# Fitting a helical minibinder to a sigma-70 region 2 domain protein

How can a small helical protein cover a greasy surface without burying the charges and exposed loop backbone around it? That is the problem posed by this site on an RNA polymerase sigma-70 region 2 domain-containing protein from a marine sediment metagenome. All structures and binding outcomes here are computational predictions, not experimental measurements.

Target sequence: MEMNLIYHRAHHFSQTKGGCFEDLVQEGAVACLEAELSYDPTKHTKLSTWIWWSIERRMRVFCEREARTPHYFEEPPDLPDNRDVIEFLDFMDSIPHDVQVVYSLALLDPKEYAGRNPYECHRMMKETLRGIGWTIDRAHEAIQDAKYWINNTSPTLTRSVQTKATT

Starting binder: MSDSEIEFAAILNLLLIFSEDDDSEEEMRKVLKTIVELYEKAGGRKFSEEEVDAIIEKAKEYKKKNR

The binder has 67 residues, so all higher residue numbers belong to the target. Each variant carries a pair of binder substitutions and is compared with the parent sequence, the best design so far.

## The nonpolar faces of the helices

Is a variant with Leu38 to Met and Tyr62 to Trp expected to keep, gain or lose binding?

Result: It is likely to gain binding, and becomes the parent sequence. In helix 2, Met38 keeps the target's Phe91 and Tyr103 and trades Phe88 for Leu107. In helix 3, the larger ring of Trp62 covers Tyr119 as well as Pro118. Either change could be responsible.

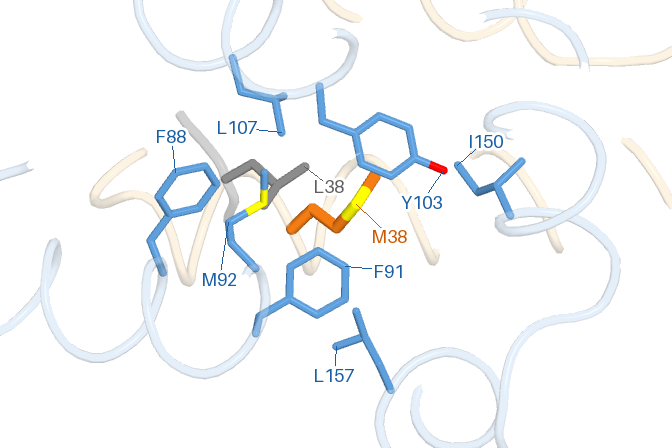
Leu38 to Met near the target's Phe88, Phe91, Tyr103 and Leu107, with the old side chain gray, the new one orange and target residues blue. Here and below, any dashes link polar atoms that lie close in one sampled model; a bond that most other predictions lack is treated as absent in the text.

Are Leu14 to Phe and Glu40 to Tyr worth making?

Result: Probably, yes. A gain in binding is predicted, and both are carried forward. Leu14, in helix 1, touches the target's Ala106, while Phe14 also reaches Tyr113 and Met125. Neither residue at position 40 makes steady contact here, so better filling by the phenyl ring is the likelier explanation.

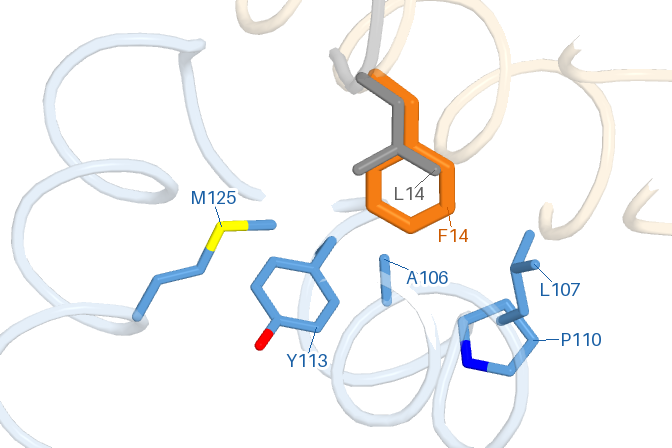
Leu14 to Phe among the target's Ala106, Tyr113 and Met125.

What happens if we introduce Lys41 to Leu and Trp62 to Val?

Result: Predicted binding decreases, and the parent sequence stands. Leu41 adds the target's Pro80 and Asp84 to the existing Phe88 contact, but the short Val62 lets go of Pro118 and Tyr119. Losing that aromatic cover probably outweighs the new packing.

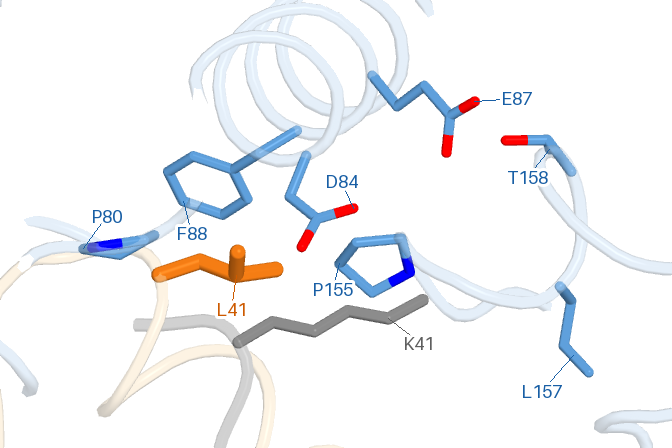
Lys41 to Leu beside the target's Pro80, Asp84 and Phe88.

Is Glu20 to Gln with Met38 to Ile an improvement or a regression?

Result: A large predicted regression, so both are dropped. In the binder's loop, neutral Gln20 loses the salt bridge to the target's Lys147. Ile38 keeps Phe91 and Leu107 but leaves Tyr103. Branching close to the backbone may make isoleucine a poor fit, though its effect is not isolated.

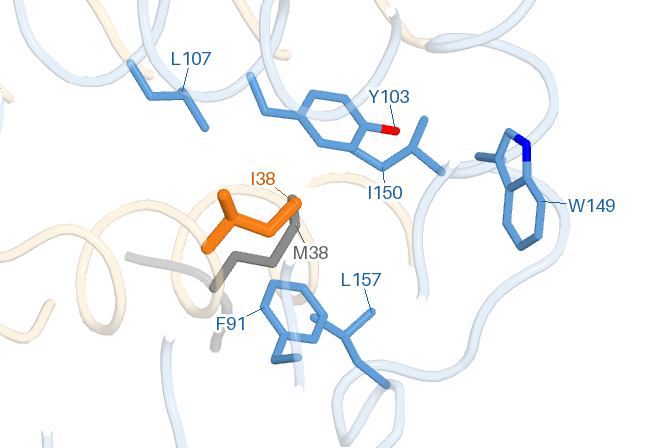
Met38 to Ile near the target's Phe91, Tyr103 and Leu107.

## Around the target's Pro110 and Pro118

Would Leu16 to Ile with Tyr39 to Phe keep, gain or lose binding?

Result: It is likely to keep it, and the parent sequence stays. Ile16 rests on the target's Pro118 as leucine does, and Phe39 preserves the contacts with Leu107 and Pro110. The tyrosine hydroxyl appears dispensable.

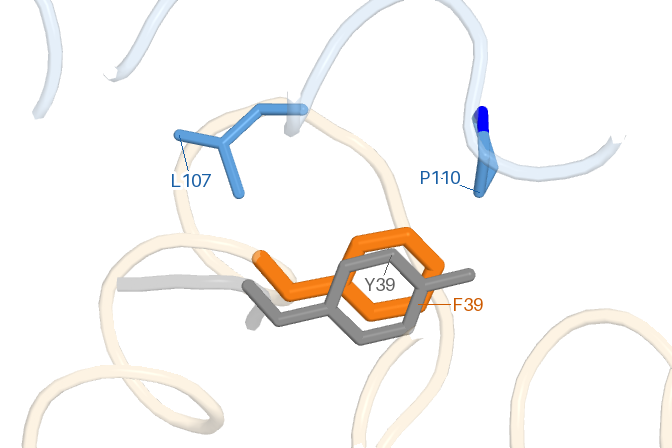
Tyr39 to Phe against the target's Leu107 and Pro110.

Is it worth trying Asn13 to Phe with Tyr39 to Lys?

Result: Probably not; binding is predicted to fall, and neither is kept. Phe13 lies along the target's loop but cannot replace asparagine's hydrogen bonds to the backbone of Tyr113 and Arg116. Lys39 loses Pro110, and the binder's Phe14 leaves Tyr113 and Met125. The bulky ring may be displacing helix 1.

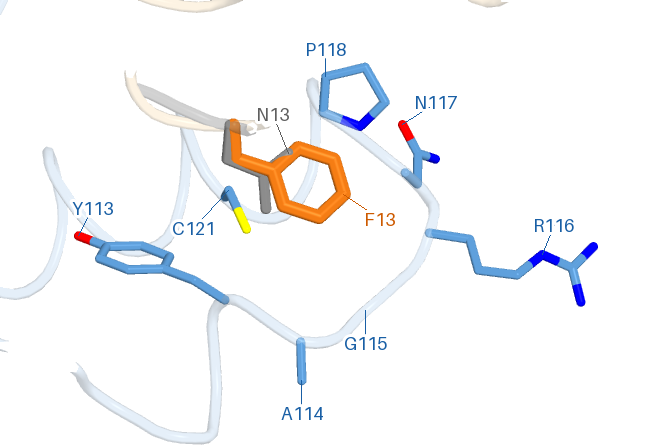
Asn13 to Phe by the target's Tyr113, Arg116 and Pro118, with the old binder laid onto the new pose.

Suppose we make Ala10 to Arg and Val31 to Leu: how does binding respond?

Result: Predicted binding drops sharply, and the variant is discarded. In the parent sequence, Ala10 sits against the target's Pro110 and Ala114, and Val31 against Ile150. The variant has no reliable modelled placement, so its contacts cannot be read. A long cation may simply not fit where a methyl group does.

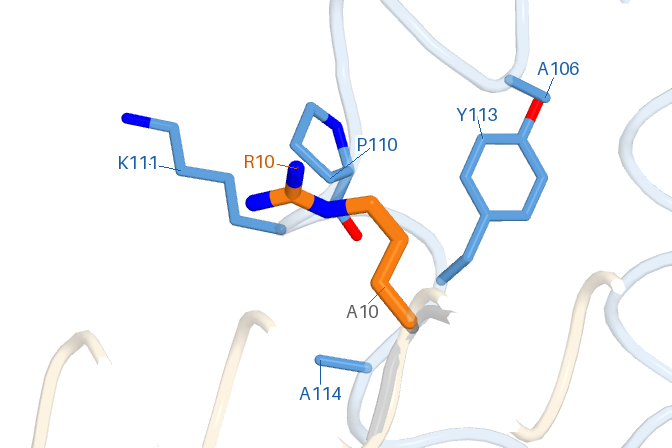
Ala10 to Arg near the target's Pro110 and Ala114, with the variant laid onto the earlier design's pose.

## The surface from Phe88 to Met125

Does Ala42 to Met with Lys64 to Arg improve on the parent sequence or fall behind it?

Result: An improvement is predicted, and this becomes the parent sequence. Ala42 touches only the target's Phe88, whereas Met42 extends to Met92, Tyr103, Ser104, Leu107 and Leu108. Position 64 makes no steady contact either way, so the gain probably comes from a flexible side chain filling nonpolar space.

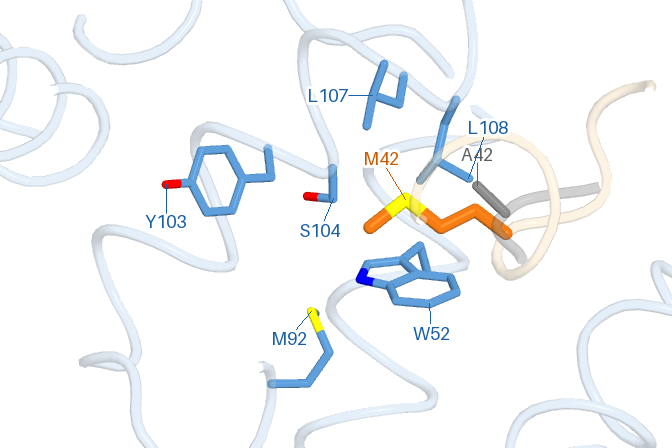
Ala42 to Met among the target's Met92, Tyr103, Leu107 and Leu108, with the old binder laid onto the new pose.

Should Asn13 to Asp with Met38 to Leu keep, gain or lose binding?

Result: It is likely to keep it, and the parent sequence stays. Asp13 loses the backbone hydrogen bonds but still touches the target's Pro118 and Cys121. Leu38 loses Tyr103 but holds Phe88, Phe91 and Leu107. Apparently those lost contacts are not essential, so Tyr103 alone hardly explains the earlier Ile38 result.

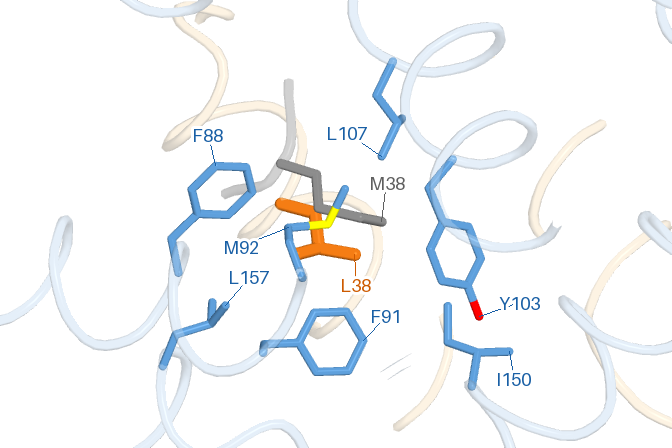
Met38 to Leu near the target's Phe88, Phe91, Tyr103 and Leu107.

Would Asn13 to Pro and Phe18 to Ile pay off?

Result: Probably not; a steep fall in binding is predicted, and both are dropped. Pro13 retains only the target's Cys121, and proline tends to disrupt a helix. Ile18 touches just Ile150, giving up phenylalanine's packing on Val102, Tyr103, Met125 and Ala146 and its backbone hydrogen bond to Asn151. Either could be costly.

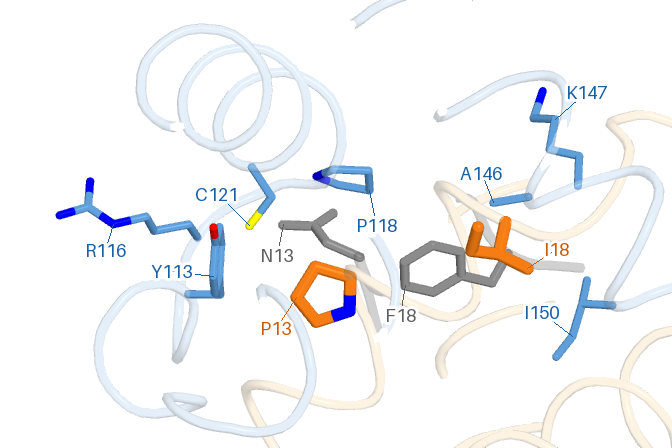
Phe18 to Ile and Asn13 to Pro near the target's Tyr113, Cys121, Ala146 and Ile150.

What becomes of binding with Ile6 to Val and Phe14 to Arg?

Result: It decreases greatly in the model, and the parent sequence stands. Ile6 lies on the target's Lys111 and Ala114, while Phe14 is surrounded by Ala106, Leu107, Pro110, Tyr113 and Met125. The variant cannot be placed with confidence. Putting a charge into that nonpolar pocket seems the likelier cause.

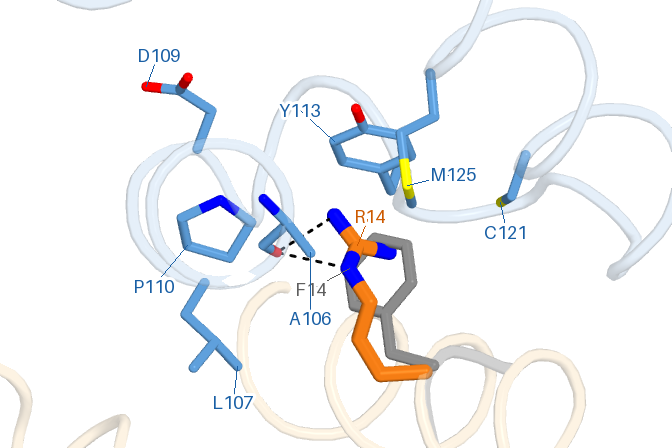
Phe14 to Arg among the target's Ala106, Leu107, Tyr113 and Met125.

## The rim of the interface

Is Lys30 to Asn with Lys41 to Ala a step forward or back?

Result: A predicted step back, so neither is kept. Asn30 only grazes the target's Arg159, where lysine has no steady partner. Ala41 touches Val85 but loses Phe88, suggesting that position 41 needs enough length to reach that ring.

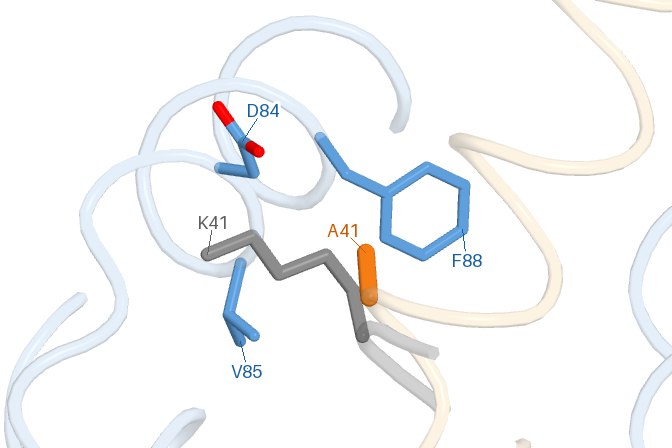
Lys41 to Ala near the target's Asp84, Val85 and Phe88.

Is Glu20 to Met with Thr34 to Ala expected to keep, gain or lose binding?

Result: It is likely to keep it, leaving the parent sequence in place. Met20 lies against the target's Lys147 and Asn151, as glutamate does in this parent. Ala34 keeps Ile150 without threonine's hydrogen bond to Ser154. Charge at position 20 looks optional, which casts more suspicion on Ile38 in the Gln20 variant.

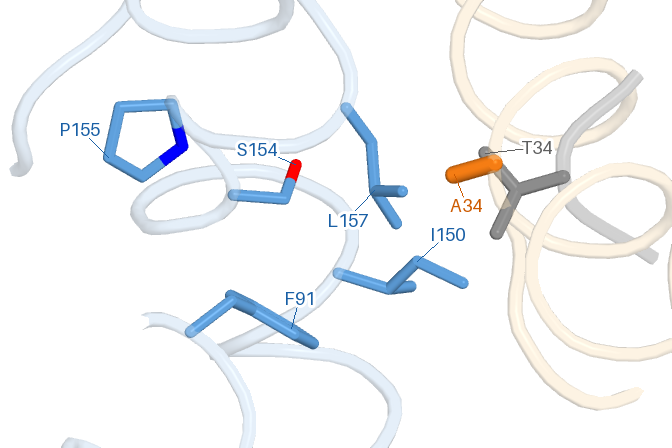
Thr34 to Ala near the target's Ile150 and Ser154.

Are Ile6 to Lys and Lys41 to Leu worthwhile?

Result: Probably, yes. Binding is predicted to rise, and both join the parent sequence. Lys6 keeps isoleucine's contacts with the target's Lys111 and Ala114, while Leu41 spreads from Phe88 onto Pro80, Asp84 and Val85. That wider packing plausibly helps, and it points to Val62 as the problem in the earlier Leu41 variant.

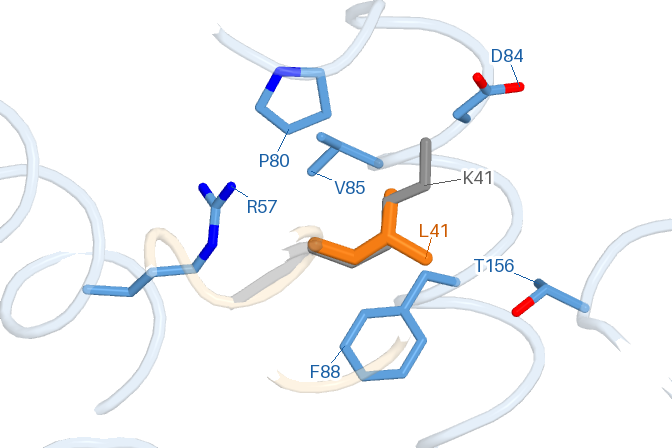
Lys41 to Leu among the target's Pro80, Asp84, Val85 and Phe88, with the old binder laid onto the new pose.

If we introduce Ala9 to Asp and Thr34 to Glu, where does binding go?

Result: Predicted binding stays put, as does the parent sequence. Asp9 keeps the target's Ala114 and adds a hydrogen bond to the Gly115 backbone, while Glu34 adds Pro155 to Ile150. The cost of stripping water from the carboxylates may cancel these gains.

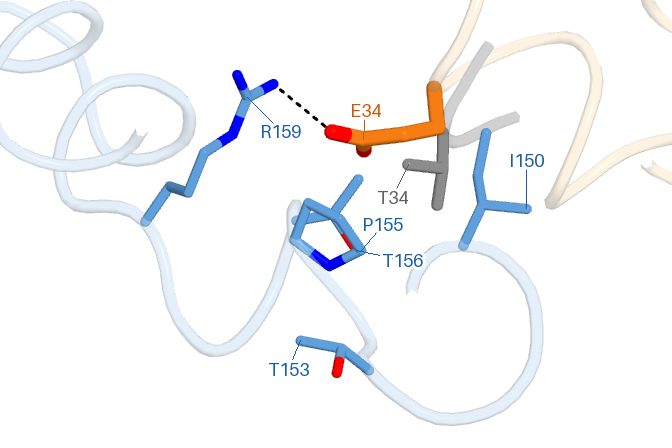
Thr34 to Glu near the target's Ile150 and Pro155.

Is Asp3 to Asn with Tyr40 to Phe an improvement or a regression?

Result: Neither; it is predicted to perform on par and is not adopted. Asn3 still touches the target's Lys111 but loses the salt bridge. Tyr40 by now hydrogen-bonds to the Leu79 backbone; Phe40 gives that up, keeps packing on Leu79 and Pro80, and adds Asp78. These polar links seem to contribute little.

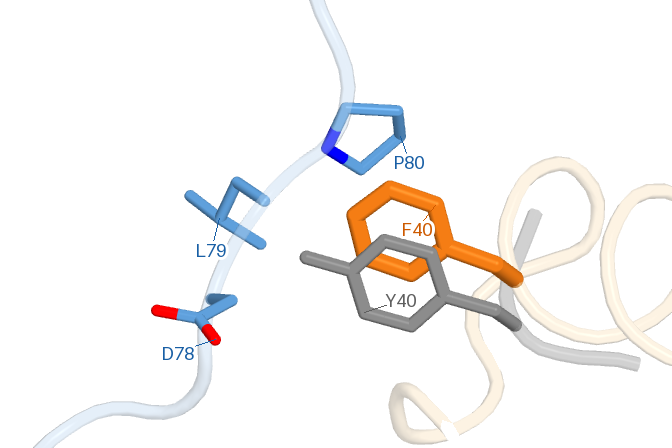
Tyr40 to Phe beside the target's Asp78, Leu79 and Pro80.

Would a variant with Asn13 to Lys and Tyr39 to Met keep, gain or lose binding?

Result: It is likely to lose a great deal, and is set aside. Lys13 still hydrogen-bonds to the target's backbone, at Ala114 and Arg116 instead of Tyr113 and Gly115. Met39 merely brushes Leu107 and Pro110. Losing the ring at 39 or lengthening residue 13 could each be responsible.

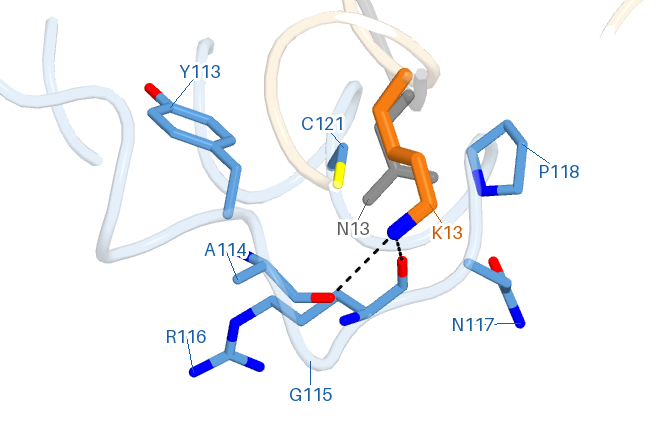
Asn13 to Lys near the target's Tyr113, Ala114, Gly115 and Arg116.

Is there anything to gain from Ser19 to Tyr and Arg45 to Trp, both in binder loops?

Result: Probably not; binding is predicted to fall heavily, and neither is kept. Ser19 only skims the target's Lys147 and Asn151, whereas Tyr19 lands on Pro118. Position 45 makes no steady contact before or after. The binder shifts, and its Asp3 and Lys6 leave Lys111, so added bulk may be unseating it.

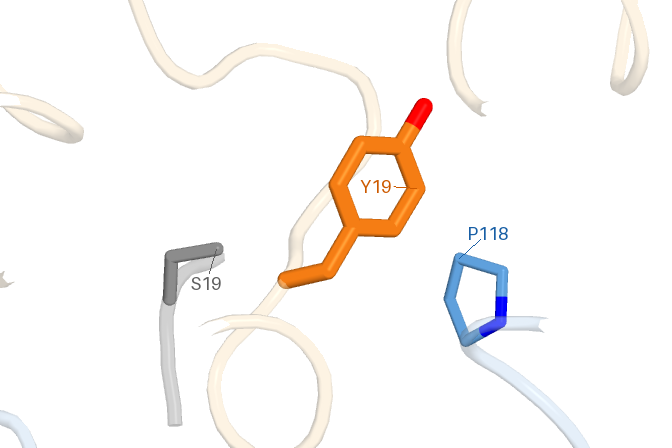
Ser19 to Tyr by the target's Pro118, with the old binder laid onto the new pose.

## What this target wants from a binder

The best design overall is the variant that introduces Lys6 and Leu41, and it also inherits Phe14, Met38, Tyr40, Met42, Trp62 and Arg64. It is predicted to bind far better than the start, with a confidently modelled interface.

Final binder: MSDSEKEFAAILNFLLIFSEDDDSEEEMRKVLKTIVEMYYLMGGRKFSEEEVDAIIEKAKEWKRKNR

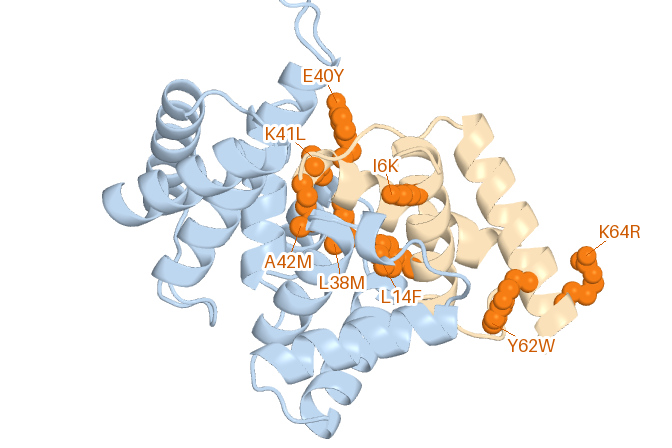
The final complex, with the target pale blue, the binder pale orange and side chains that differ from the start as orange spheres.

Because substitutions come in pairs, individual preferences remain inferences. The predictions favor aromatic rings on the target's nonpolar patches: binder Phe14 by Tyr113 and Met125, Phe18 by Val102 and Ala146, Tyr or Phe39 on Leu107 and Pro110, and Trp62 over Pro118 and Tyr119. Along helix 2 they favor Met or Leu38, Leu41 and Met42, covering the target from Pro80 and Phe88 to Leu108.

Near the target's loop, they favor a small Ala10 and a compact, polar Asn or Asp13. Binder positions 3, 9, 20 and 34 appear forgiving, and gaining or losing a polar link at the rim often makes little predicted difference.

They argue against arginine at 10 or 14, proline or long side chains at 13, isoleucine at 38, alanine at 41, bulky rings added at 19 and 45 together, and giving up the rings at 18, 39 or 62.